Tuning a nanobody against an archaeal Lrp/AsnC family regulator

The target was an Lrp/AsnC family transcriptional regulator from Euryarchaeota, possibly a single domain of it: MNEKDEYIIEKLLNNAKTPKTEIAKELGITEAAVRKRIKQMEDKGIILGYRAIVDWRKINRMNAFTGLDVNPENLLEVLNTLKEIEEVKAAYLTSGDHDILVEMICKDVDQLEEIHKRLAELPGVKRVCPSIVVSIAELK

The starting binder was a nanobody of 115 residues: QVQLQESGGGLVQAGGSLRLSCAVSGIDVEFNVMYWYRQAPGKQRELVAIIWPLGRTYYADSAKGRFTISRDNTKNTVYLQMDNLKPEDTAVYYCNALTPRGVYWGQGTQVTVSS

Modelled complex:
């Protein structure tokens, strides 16, 4: 990955809707070259996707980041279960306090608690530690 | 496309050693969780070992002290060194990768340990 690709990633980090023509002008290359570089980074899995960042409370939804502590032998089975849950939007394998950090968007607290109960009952899940987003204090 | 190809299996006498290799293309072994599983005839597939991107390893009880998982990022290859092999280690050994885009399996390599 070279300096132009890193520049493109930085621009998209700050605003994913930044016009490709603007990026192309700043780099001194064509818009087609910018689109090609972005496509290559998507194909290589460097850019995994795009999502809007939403204040879910304003549309009557709940957002939680739930930590899971799991027995390593059950890791794939737990991840397969998370894949089947539509409300799970991402699962991060983390180092530190938890083994998995799960990002969820639920319709209400009852749905969130139902999912947490299901996860706590899975073989190998030792702890389920919810963190419900109550406000977005900073967004850059 | 992601491909995993195991090799290094074969017939070995009890007490012997084998080194399995998993050559990977389409993803980097450095940045993904890599696994070895095995499946003996008539049994469920079971975990053998895991290696995480930052180098943490895990071994199932049946493998501890005898097997070592490792990787070579330059060759994009994961290894399973198997020492002091026993007849109960006879199985097809599978390499597996956990990635953000899916879980990928190799075709497996047969290990047969005779007494």
């Amino acid at each position: 990955m070279n300096e132009k690709d890193e520049y493109i990633i930085e621009k998209l980090l700050n605003n994913a809707k930044t016009p490709k023509t603007e990026i192309a002008k700043e780099l001194g290359i064509t818009e087609a070259a910018v689109r090609k570089r972005i496509k290559q980074m998507e194909d290589k899995g460097i850019i995994l996707g795009y999502r809007a960042i939403v204040d879910w409370r304003k549309i009557n939804r709940m957002n939680a980041f739930t930590g899971l502590d799991v027995n390593p032998e059950n890791l794939l089975e737990v991840l397969n279960t998370l894949k089947e849950i539509e409300e799970v939007k991402a699962a991060y394998l983390t180092s530190g306090d938890h083994d998995i950090l799960v990002e969820m968007i639920c319709k209400d607290v009852d749905q969130l608690e139902e999912i947490h109960k299901r996860l706590a009952e899975l073989p190998g899940v030792k702890r389920v530690c919810p963190s419900i987003v109550v406000s977005i204090a900073e967004l850059k | 496309q992601v491909q995993l190809q195991e090799s290094g299996g074969g017939l070995v006498q009890a007490g012997g050693s084998l080194r399995l290799s998993c050559a990977v293309s389409g993803i980097d072994v450095e940045f993904n969780v890599m696994y070895w599983y095995r499946q003996a005839p008539g049994k469920q597939r079971e975990l053998v070992a895991i290696i995480w991107p930052l180098g943490r390893t895990y071994y199932a009880d049946s493998a501890k002290g005898r097997f070592t998982i490792s990787r070579d990022n330059t060759k994009n290859t994961v290894y399973l060194q198997m020492d002091n092999l026993k007849p109960e280690d006879t199985a097809v050994y599978y390499c597996n990768a956990l990635t953000p885009r899916g879980v990928y399996w190799g075709q497996g390599t047969q290990v047969t340990v005779s007494s």

The site centred on a helical stretch of the target carrying P72, E73, L75, L76, L79, N80 and K83. It extended to L93 and D99 on strands, E42 and D43 on another helix, and the loop residues G45, I47 and L48. All structures and outcomes here are computed predictions, untested by experiment. Residues are numbered sequentially along each chain, without an antibody numbering scheme. Every change was made in the nanobody, and each mutant was compared with its parent, the best design up to that point.

The first mutant combined L98F and V103D in CDR3. L98 had rested on target L76 and L79, while V103 had no stable contact. Predicted affinity increased, and this mutant became the parent. F98 kept both leucines and reached target N80 and K83, while D103 brushed L76, N80 and K83. The larger ring probably covered more of the helix, though the acid near the lysine may also have helped.

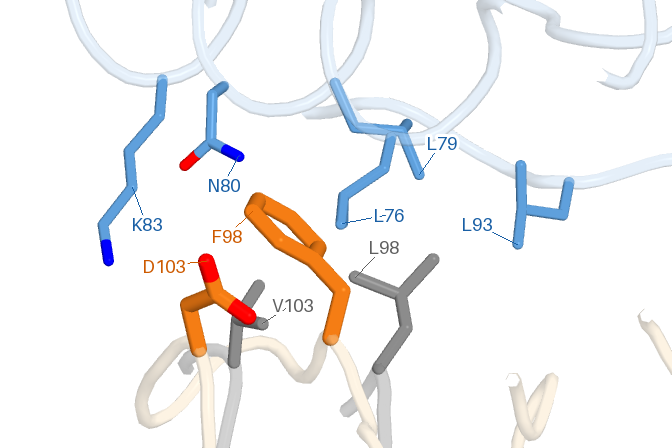
L98F and V103D near target L76, L79, N80 and K83, with old side chains gray, new ones orange and target residues blue. Each close-up shows one of several predicted models, with close polar atoms joined by dashes; some don't hold up in repeat predictions, and the text doesn't count them.

Next, V33I in CDR1 was paired with F98R. V33 had touched target L93, and F98 had lain along the helix from L76 to K83. The modelled interaction became much weaker, with no reliable pose. Arginine would put a positive charge beside leucines and a lysine, a plausible cause, but the isoleucine could not be excluded.

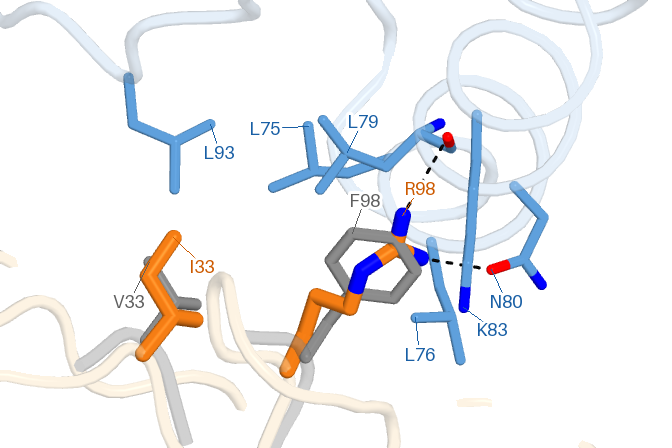
F98R and V33I near target L75, L76, L79, K83 and L93.

V33F and Y58R replaced the valine on target L93 and a CDR2 tyrosine that lay against target P72 and E73, hydrogen bonding to the glutamate. These changes were predicted to weaken binding sharply, and the nanobody could not be placed with confidence. Phenylalanine may have been too bulky, or arginine a poor substitute for a ring against proline.

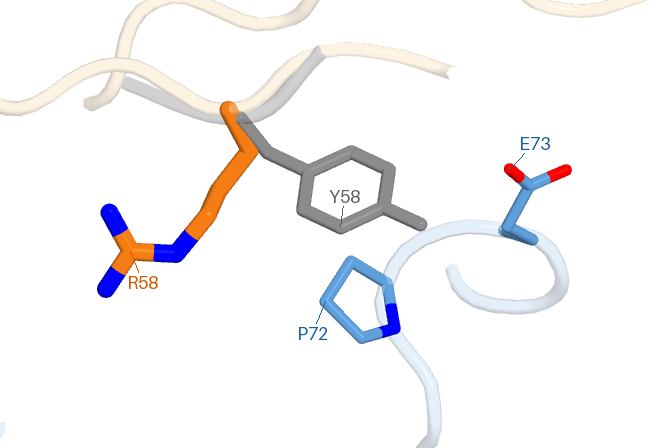
Y58R, laid onto the parent's pose, beside target P72 and E73.

Another mutant carried I50E and Y58M, changing two CDR2 residues that both touched target P72. Predicted affinity fell steeply, and no dependable pose emerged. Glutamate would bring a charge against the proline and close to the acidic E73, while methionine would lack the tyrosine's ring and hydroxyl. Either could have been responsible.

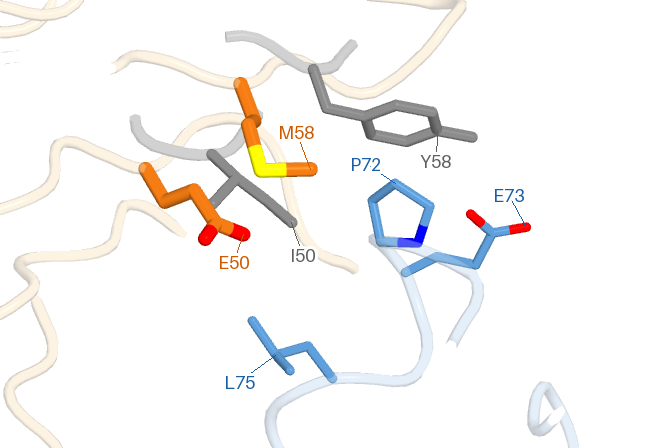
Y58M and I50E near target P72, E73 and L75.

V33L lengthened the side chain on target L93, and the accompanying T57I altered a CDR2 residue with no lasting contact. The modelled interaction grew stronger, and both changes were carried forward. L33 now touched target L75 as well as L93, while I57 still made no steady contact. Better filling of the space between the two leucines was a likely explanation, although an indirect effect of I57 remained possible.

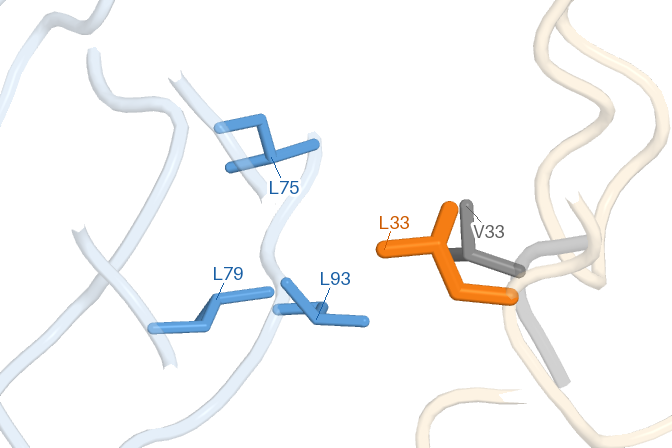
V33L near target L75, L79 and L93.

L33Y and F98D then replaced the leucine on target L75 and L93 and the ring on L76, L79, N80 and K83. Binding was predicted to be far weaker, and the pose became uncertain. Tyrosine may have crowded its site, and aspartate would offer little to a largely nonpolar surface.

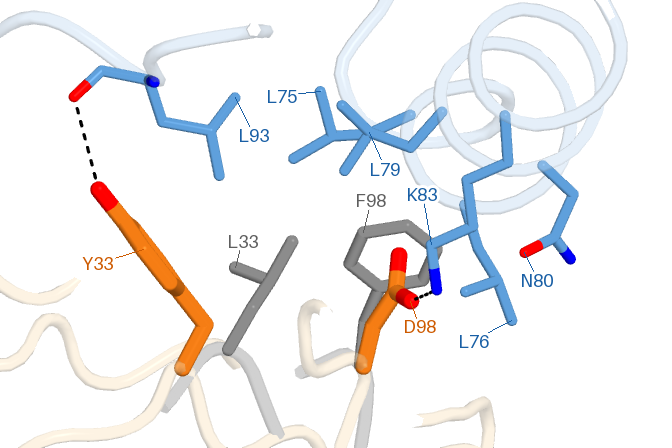
F98D and L33Y near target L75, L76, L79, K83 and L93.

R56S and F98S shortened two side chains: the CDR2 arginine that formed a salt bridge with target D99, and the ring on the target helix. Predicted affinity decreased. S56 had no stable partner, and S98 only grazed target L76 and L79. Charge pairing and nonpolar packing were lost together, so their costs could not be separated.

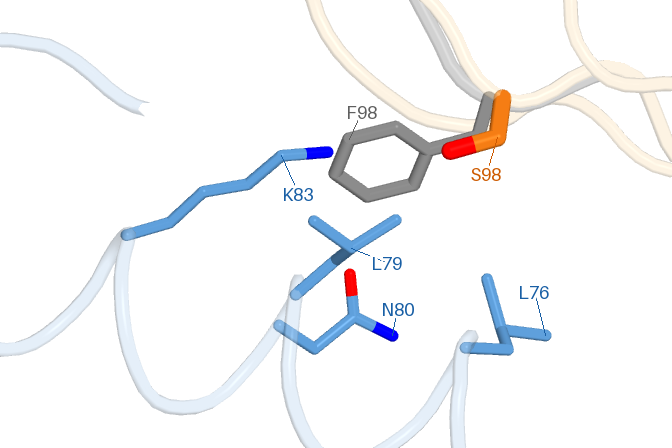
F98S near target L76, L79, N80 and K83.

Y58H and F98L exchanged the tyrosine on target P72 and E73 and the phenylalanine spanning L76 to K83. The modelled interaction weakened. H58 kept P72 and the hydrogen bond to E73 but no longer packed against that glutamate, and L98 fell short of N80 and K83. Both smaller residues covered less of the target, which probably explained the decline.

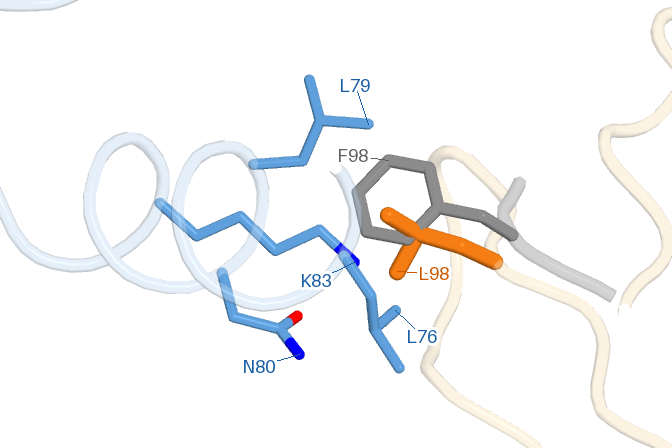
F98L near target L76, L79, N80 and K83.

The following mutant joined Y58W to D103L. Y58 had been hydrogen bonded to target E73, and in this parent D103 was hydrogen bonded to target N80. Predicted affinity dropped greatly. W58 still lay on P72 and E73 and L103 touched L76, but both hydrogen bonds were gone. Elsewhere, nanobody T99 lost its backbone hydrogen bond to target K83, and nanobody W105 left target L76. These wider losses suggested that CDR3 had shifted.

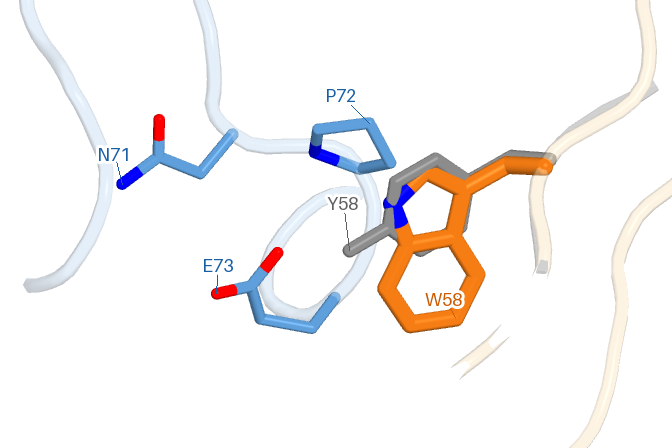
Y58W near target N71, P72 and E73.

Y35F and F98Y removed a hydroxyl in CDR1 and added one in CDR3. Y35 had packed against target L76 and hydrogen bonded to its backbone, while F98 had covered L76, L79, N80 and K83. The pair was predicted to strengthen binding and gave the new parent. F35 stayed on L76 without the hydrogen bond. Y98 packed against L76, L79 and K83 and gained a hydrogen bond to the backbone of L79. A hydroxyl may have been better placed at 98 than at 35, though neither change was tested alone.

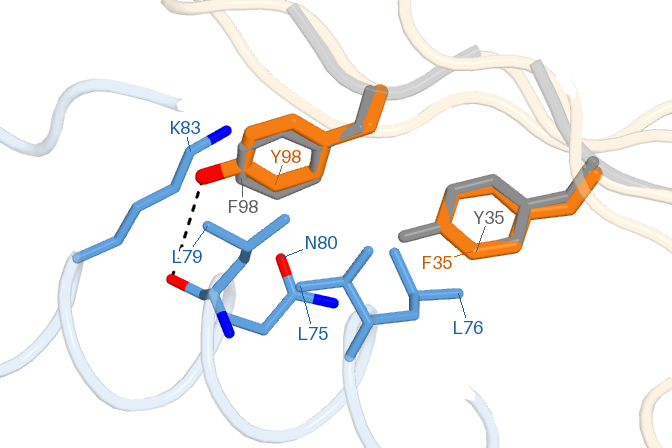
F98Y and Y35F near target L75, L76, L79, N80 and K83.

Y98L was then combined with R101N, which replaced a CDR3 arginine hydrogen bonded to the backbone of target E42 and D43. With this loss of the arginine and of the tyrosine on target L76, L79 and K83, predicted affinity decreased. L98 touched only the two leucines, N101 found no steady partner, and nanobody N96 lost contact with target L76. Both new side chains were apparently too short to reach the old hydrogen bond partners.

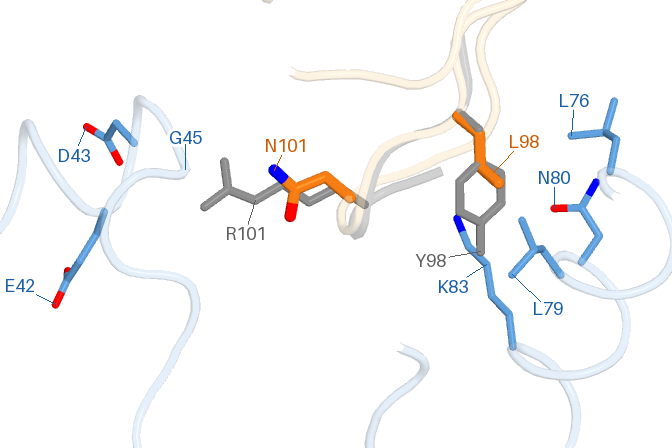
Y98L and R101N near target E42, D43, L76, L79 and K83.

F35L and I50R changed the ring on target L76 and the isoleucine on target P72. The modelled interaction was much weaker, and no trustworthy pose was found. As with I50E, a charge had been introduced against the proline, suggesting that position 50 preferred a nonpolar residue, although both mutants carried a second change.

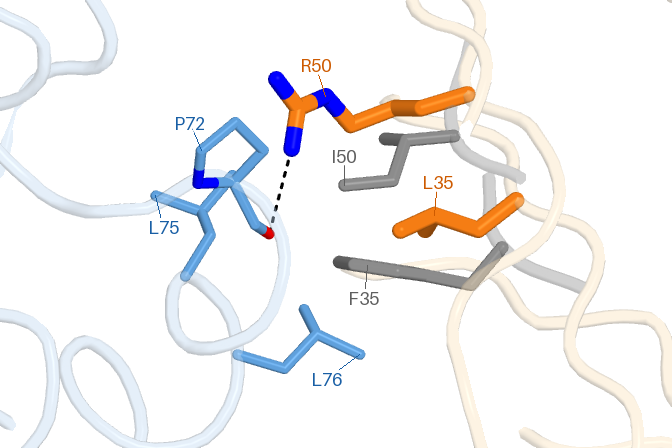
I50R and F35L near target P72, L75 and L76.

Y58F removed the hydroxyl bonded to target E73, and D103E lengthened an acid that in this parent only skimmed target L76, N80 and K83. Predicted affinity was essentially unchanged, so the parent was kept. F58 retained the packing on P72 and E73, and E103 packed against L76 and hydrogen bonded to N80. Nanobody N96 and T99 lost their contacts with L76 and K83, respectively. Either the hydroxyl at 58 mattered little or gains and losses cancelled.

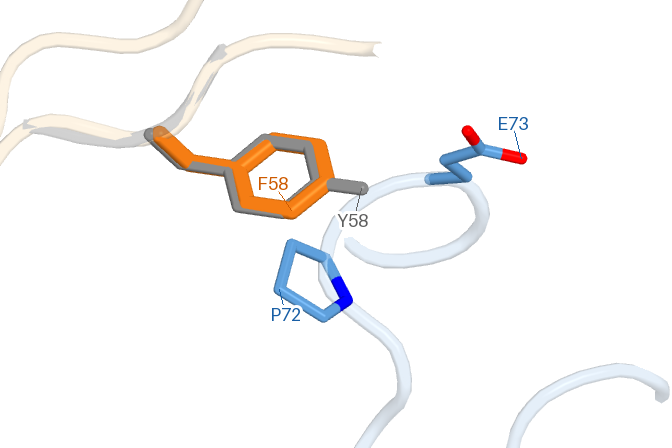
Y58F beside target P72 and E73.

F35Y restored the tyrosine at target L76, while Y98D replaced the ring on L76, L79 and K83. This was predicted to weaken binding. Y35 packed against L76, and D98 touched L76 and formed a salt bridge with K83 but lost L79. The charge pair seemingly did not make up for the ring. This mutant differed from the earlier L33Y and F98D mutant only in having leucine at 33, yet it held a pose, which implicated Y33 in that earlier loss.

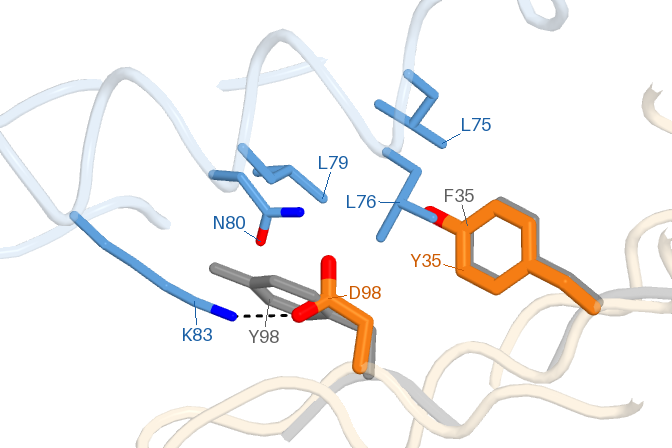
Y98D and F35Y near target L75, L76, L79, N80 and K83.

F35W enlarged the ring on target L76, and P100Q replaced the CDR3 proline on target L48. The modelled interaction got weaker. W35 reached L75 as well as L76 and Q100 still touched L48, but nanobody N96 left target L76 and R101 lost its bond to the backbone of target E42. The bulkier ring or the loss of proline's rigidity may have displaced CDR3.

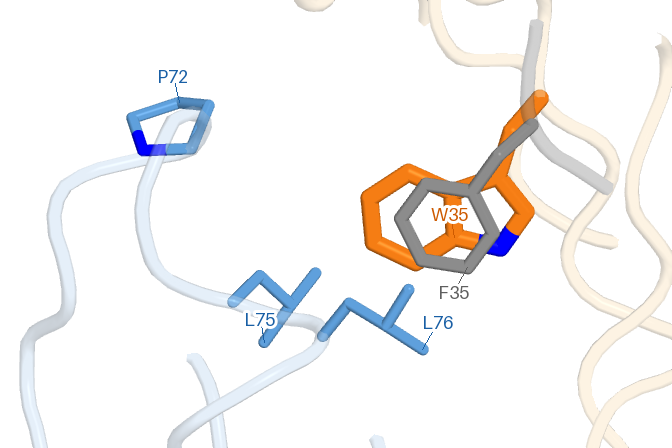
F35W near target P72, L75 and L76.

The best design overall was the parent established by Y35F and F98Y: QVQLQESGGGLVQAGGSLRLSCAVSGIDVEFNLMFWYRQAPGKQRELVAIIWPLGRIYYADSAKGRFTISRDNTKNTVYLQMDNLKPEDTAVYYCNAYTPRGDYWGQGTQVTVSS

It differed from the start by V33L, Y35F, T57I, L98Y and V103D. Its interface was modelled with confidence, and its predicted binding was far stronger than that of the starting nanobody.

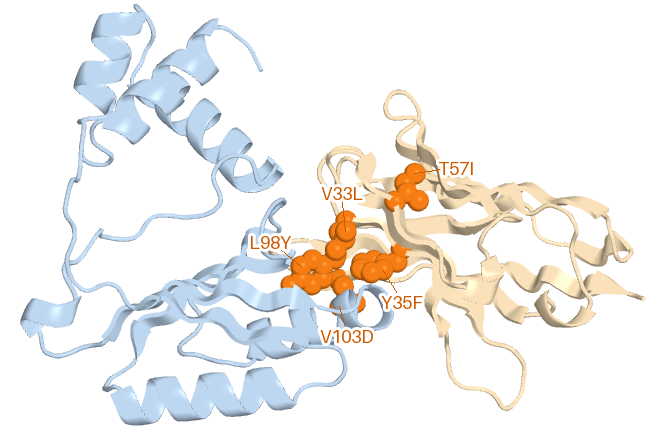
The final complex, with the target pale blue, the nanobody pale orange and the side chains that differ from the start as orange spheres.

For this target, the predictions favored nonpolar cover for L75, L76, L79 and L93, bordered by polar contacts. On the nanobody, that meant leucine at 33, phenylalanine at 35 and an aromatic residue at 98, with tyrosine able to bond to the target backbone. Target P72 and E73 were best met by isoleucine at 50 and tyrosine or perhaps phenylalanine at 58. The favored designs also kept R56 for target D99, P100 for target L48, R101 for the backbone of target E42 and D43, and an acid at 103 near target N80. Framework Y37, L47 and W105, along with W52 in CDR2, supplied further packing but were never varied. Because changes came in pairs, most individual preferences remain inferences, but the predictions argued against aromatic residues at 33, charges at 50, small or charged residues at 98, and tryptophan at 35 or 58.